# Designing a minibinder against a LysR family transcriptional regulator

This site on a LysR family transcriptional regulator poses a mixed chemical problem: a binder must satisfy exposed backbone groups, cover nonpolar patches and negotiate interspersed acids and bases. All structures and effects below come from prediction and may not reflect real binding.

Target: MDLELRHLRMVVAVAESGSVTKAAASLGLSQPALTAQLNRIDRALGGHVFTRDRLGARATPLGETLLRHARVVLPAMAVLVDDTRRMVAGASSCGRALRVGTAGTAIGGLFVNRVHVALRDVTVTPATSWSVEGTAARLAAGALDVALVGTCADDAPPTDGDVVWTEVSCDPVVALVHAGHRHARATTVPLAALADEVWLASPGDGCFERCFVAACTRAGFTPRGLGESDRTSAIDQVRAGHAVGLAQPLLLDVPGVHAVAIEGAPLRWRQLVGWRRDTADRVDVDAVVAAARSAHADAVDRSPEYASWFTAVPTARTAPPTSREPRRQRLREVAGTPVRDARRPPGRPPHNAGV

Starting binder: MREFTPEEEAEINRQLEYFRERYPDLSDDQFAIVRDLMRQMMDSLFENPDGIVIFPYNSFSEEEQELLSLLLDFQFVVPGIFSFERRKRRR

Here is the predicted structure of the unmutated complex.
């Protein structure tokens, strides 16, 4: 038996519902029919994809490997079908399609807009995801043409396929605390001063968690863990004083929550633009990189506290673009704001004093 | 687009309230568009549970494209992504 796309969909459906019964219903199959298909898949692979317990179906290590690949293949097929359907439905308007991935970035929308403006005769298809590794794998497989991803600055870029990555920015990660927190008005807070906090960050592939734990270890403590949460649930928890958030330092205008620089910037978030090496033959990748840098500059301009956070992080390796004006939020201004010079932060105190 | 449960609609409404706090100068018509984009994201993730959402951007008006850009910067994450088997590192 050869594995087919339908088998991958069955495995994903079981994994995501946690239940063979629920997955069968969503697939329009009887439970016995899905169980028989899962048994055939196990036989073809030579091992079990799932185990069962009182809580439902759990993926085995073999199952997790299969799921990781299935989560790349299935969306790639959907994009292929959508692209060909758009070519047929809009043949006179179907030019070069450009599939633009974004993951782990606060500037994905600005990036998509800047690419759209810069490459006017290209049909842009944005694809957003929480998974940086999944986005990189799609890029390597040809399901995406270009991508903007965020990653921990201590990690190597994703290594899938023959992909070129160019750094757009490297920003300090800031702490989000409730307005009444003892550090809410501090210029900086030592990471160790937050050692006993409950920590939240945006969903990810675990790359940030490794960097976070390493930073805490260097600061002399073991964190209670790093929870993942959507933006609004994280804000609720932070406003309530139940958690501290970790965030990119861009577009952080949230009532009842204060952003505070972490002394020495022990965590940094790097944004990378990527494409397969052969994409440069048909896509103006210099314009794509410029669009990403323009998107970052616009986000800095719309983040009035950014310069103060960067000033608190005196490293010779990383400097933000200078910013000249506070942001004003209007739909037209957001979509059409040109790249502008940013003010240079003052001072250069040495950092990494251990506190 | 499938019919959403009351719980899903309540979650979209909650996230739209935070979006309105972030972008208070948008009109009610513009917030209605953003609500529809949030619904498209939720529906897309229901059909494609690995968390990738694909938009027919070039079929959007310029206004819809601009509002989508704001929504992507807002980092709207459909809560269903956390209900999957891999219950993320939440406690």

Mutations are always in the binder, and target residues are identified as such.

## The first and last helices

The first variant combines E47K and S83E, at positions with no stable target contact. Set against the starting binder, its predicted binding is superior, so it becomes the working design. E83 only grazes target S202 and K47 touches nothing. The binder shifts, bringing F76 against target G104 and T105, so the benefit may be indirect.

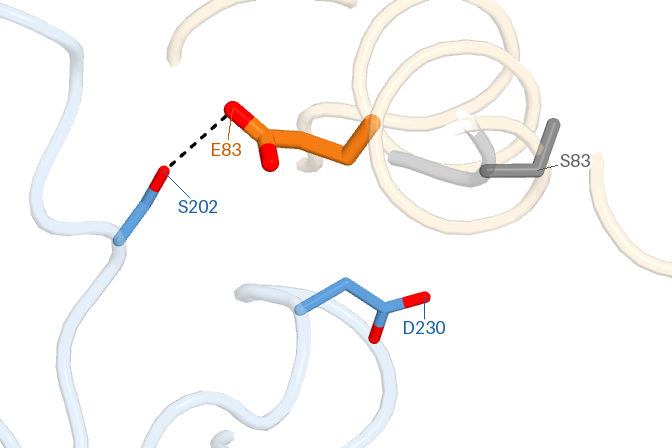
S83E near target S202 and D230, with the old binder overlaid on the new pose (old side chain gray, new orange, target blue). The close-ups each come from a single predicted structure, whose polar contacts are dashed; the text counts only contacts that most of the models share.

R86V and R91E replace an arginine lying against target W130 and another brushing target K22. The resulting binder is expected to grip far less firmly. Neither new residue holds a contact. Losing arginine's long, cationic side chain against the tryptophan ring is a plausible cause, though R91E may contribute.

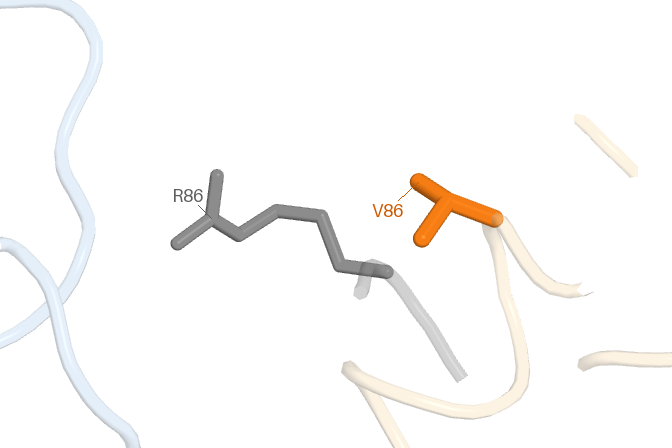
R86V with the old binder overlaid on the new pose; no target residue is near enough to be drawn.

E21M removes a salt bridge to target R239, while F55I alters a strand residue backbone-bonded to target P126. The modelled complex shows impaired binding. I55 keeps that bond and M21 settles against target P255, which probably compensates poorly for the lost charge pair.

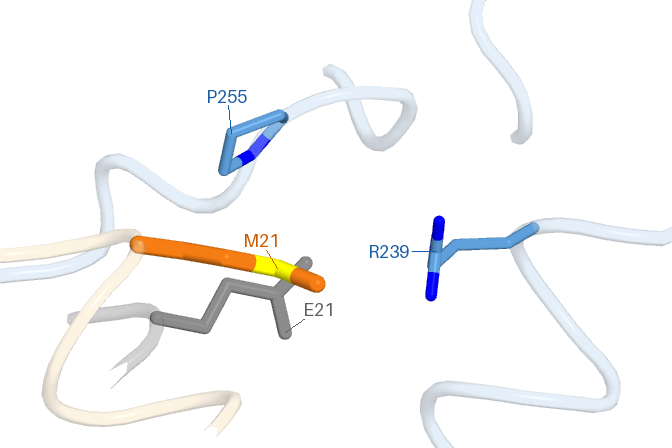
E21M with target R239 and P255.

Y18A removes a ring that rests on target T232 and hydrogen-bonds to target D236; E83D shortens the acid near target S202. Predicted binding is about the same as the working design's. A18 still touches T232, and D83 loses contact. New bonds from R14 and Q15 to target D230 may offset the losses.

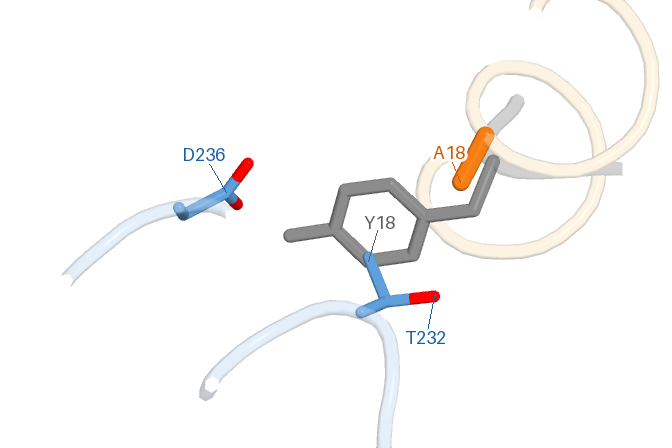
Y18A with target T232 and D236.

## The strand and the helices that follow

I52V trims a residue packed against target A127 and R138, and F76P replaces a ring contacting target G104, T105, A106 and Q248. This yields a weaker predicted grip. V52 keeps both partners, but P76 has none. The missing ring, together with proline's poor fit in helices, is the likelier cause.

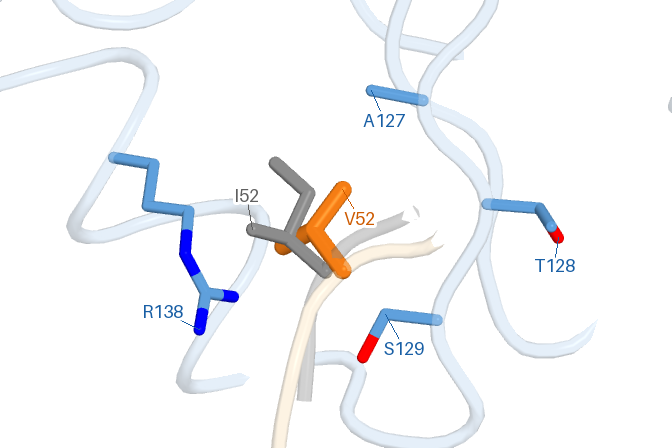
I52V with target A127, T128, S129 and R138.

L72I reshapes a side chain touching target G109 and T128, and R87K changes one salt-bridged to target D230. Computed binding is essentially unchanged. I72 keeps both contacts and adds target G108, while K87 disengages. Either nonpolar isomer seems to fit, and the bridge appears dispensable here.

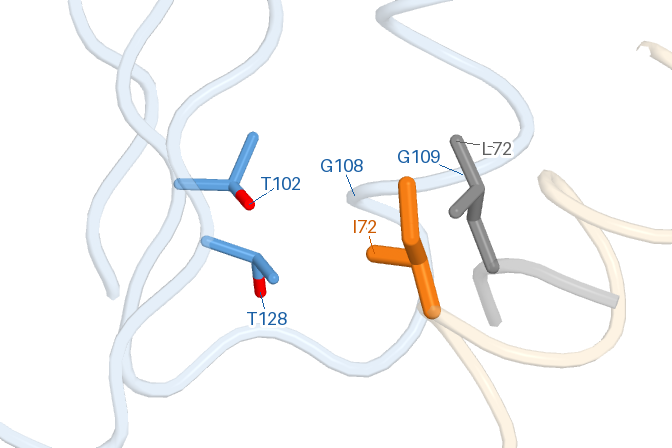
L72I with target T102, G108, G109 and T128.

R22N shortens a residue lying against target D253, and E83R reverses the charge beside target S202. Predicted binding is far inferior. N22 hydrogen-bonds to target R231 instead, R83 finds no partner, and the binder shifts. Losing a positive charge beside D253 could be costly, but the charge reversal may matter too.

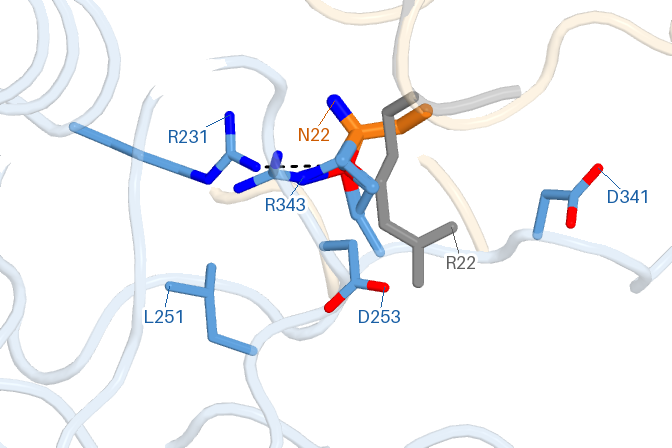
R22N with target R231, L251, D253, D341 and R343.

D73S changes an aspartate that hydrogen-bonds to the backbone of target G108, G109 and L110 and touches target I107 and L251. Alongside it, F74N replaces a ring that now has no stable contact. The model expects a firmer grip, and both mutations carry forward. S73 keeps the G109 and L110 bonds, N74 makes no contact, and Q75 gains contacts with target A106 and Q248. The gain may come from this loop resettling, since the mutated residues add no contacts.

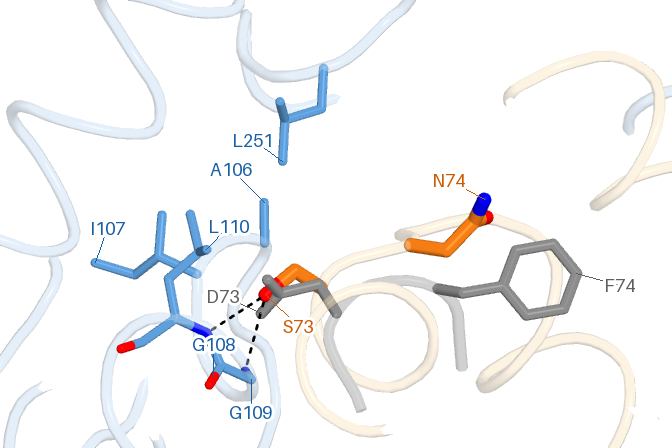
D73S and F74N with target A106, I107, G108, G109, L110 and L251.

L72T replaces a leucine resting on target T128, and R89P an arginine skimming target E16. Modelled binding is severely impaired. T72 only brushes target G108 and G109, P89 grazes target E64, and F55 loses its backbone bond to target P126. Reduced nonpolar bulk, a proline-disrupted helix or both could be responsible.

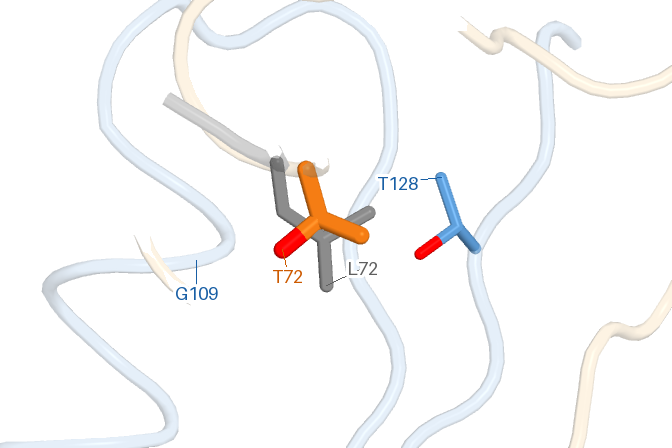
L72T with target G109 and T128.

## Along the target's strand

I52R puts a charge where isoleucine covers target A127, S129 and R138. Y57M replaces a ring nestled among target V112, H116, V124 and P126. This variant's predicted binding is inferior. R52 sits against the like-charged R138, and M57 loses V124. Repulsion is a likely culprit, though poorer packing may add to it.

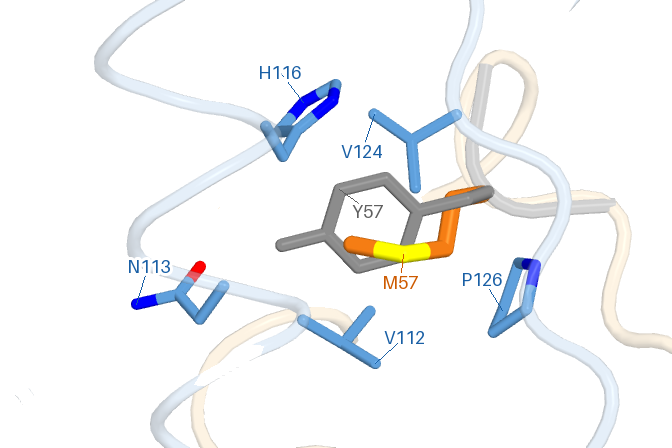
Y57M with target V112, N113, H116, V124 and P126.

R14K alters a residue in marginal contact with target D236, and Y57L offers that same four-residue patch a leucine. The expected grip is about as firm as the working design's. K14 salt-bridges to target D230. L57 keeps all four partners and adds a backbone bond to target V124, suggesting that the patch needs nonpolar cover but not necessarily a ring.

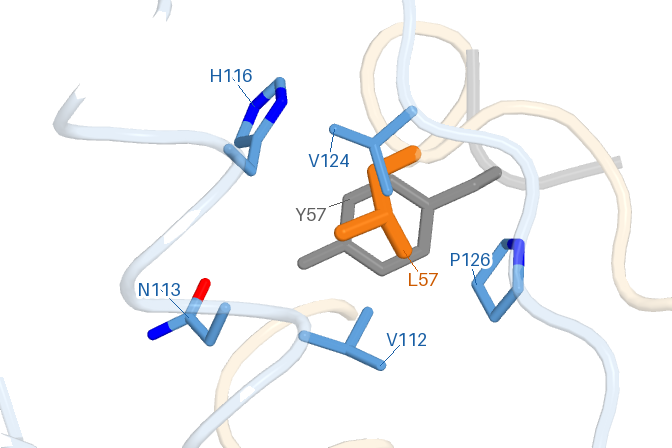
Y57L with target V112, N113, H116, V124 and P126.

V53I enlarges a residue that both backbone-bonds to and packs against target T128, while P79F changes a proline touching target S202. Computed binding suffers. I53 retains the bond but loses the packing, F79 still touches S202, and I54 leaves target A127. Extra bulk may disturb the fit at either position.

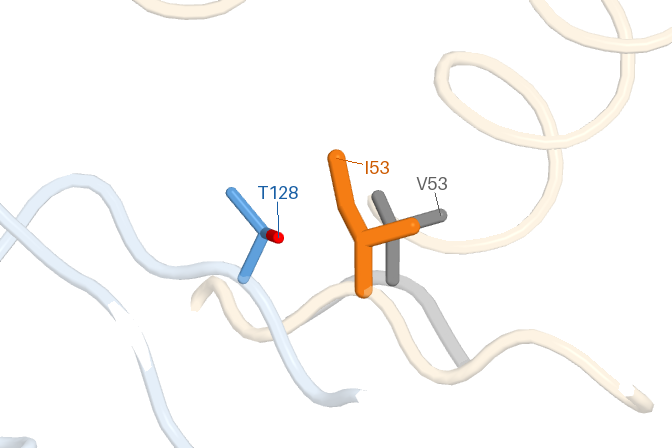
V53I with target T128.

## Around the target's G109 and I235

P56E changes a loop residue with no stable contact, and S73D restores aspartate where serine bonds to the backbone of target G109 and L110. Predicted binding is superior, making this the working design. E56 touches nothing, while D73 regains the target G108 bond and packs against target I107, G109 and L251. A carboxylate suits the free backbone NH groups typical of a helix's start. Still, both directions of this swap accompany gains, so the partner mutations may be responsible.

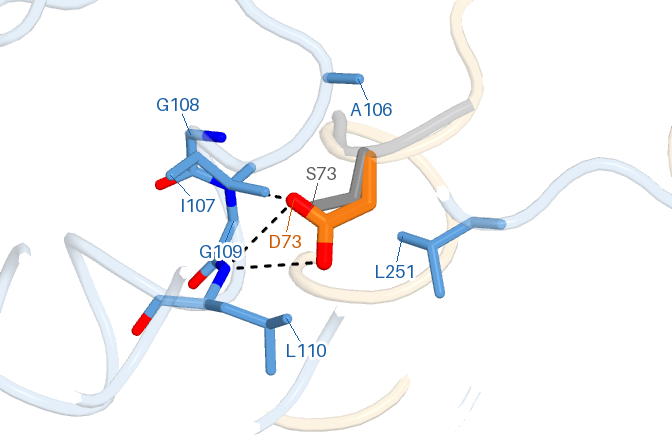
S73D with target A106, I107, G108, G109, L110 and L251.

F76Y adds a hydroxyl to a ring now surrounded by target L176, R231, I235, L252 and V254, and R87W removes the salt bridge to target D230. The expected grip is about the same, so neither is kept. Y76 retains I235 and V254 and bonds to the backbone of target D253, while W87 rests on target R231. These new contacts may balance the lost ones.

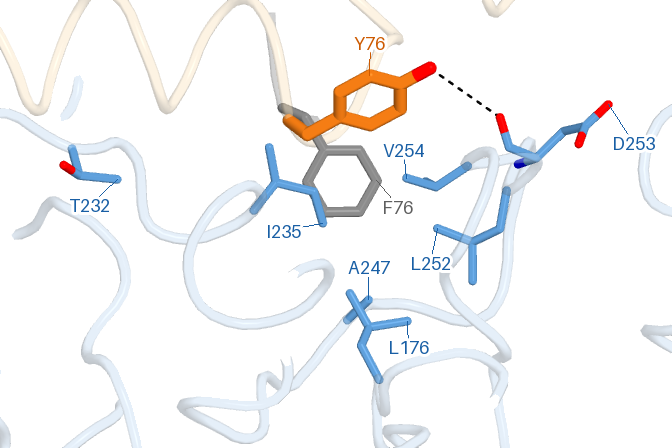
F76Y with target L176, T232, I235, A247, L252, D253 and V254.

## What the target wants

The best design overall carries E47K, P56E, F74N and S83E. It is predicted to bind far better than the start, with a confidently modelled interface.

Final binder: MREFTPEEEAEINRQLEYFRERYPDLSDDQFAIVRDLMRQMMDSLFKNPDGIVIFEYNSFSEEEQELLSLLLDNQFVVPGIFEFERRKRRR

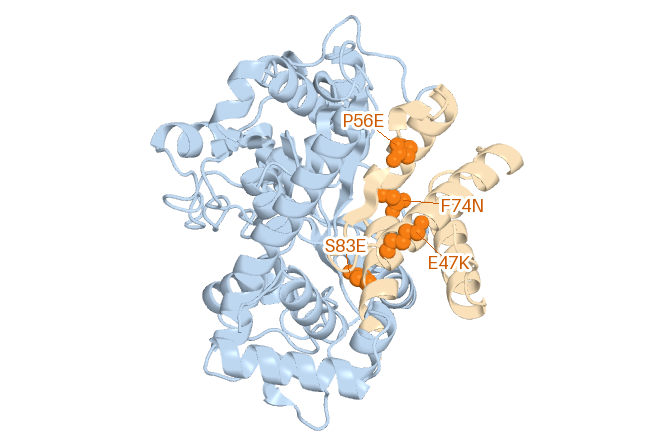
The final complex, with the target pale blue, the binder pale orange and side chains that differ from the start as orange spheres.

Because mutations come in pairs, individual preferences remain inferences. The predictions favor a binder strand pairing with target P126 and T128 through F55 and V53, with a nonpolar residue at 52. They favor tyrosine or leucine at 57, leucine or isoleucine at 72, and an aromatic ring at 76 against the nonpolar patch around target I235. Aspartate or serine at 73 can accept hydrogen bonds from the target backbone at G109 and L110.

Among charges, the predictions favor keeping E21 opposite target R239, R22 beside target D253 and R86 against target W130, with an acid at 83. Positions 14, 18 and 87 look more forgiving. They argue against arginine at 52 or 83, new prolines in the last helix, threonine at 72, and added bulk at 53 and 79 together.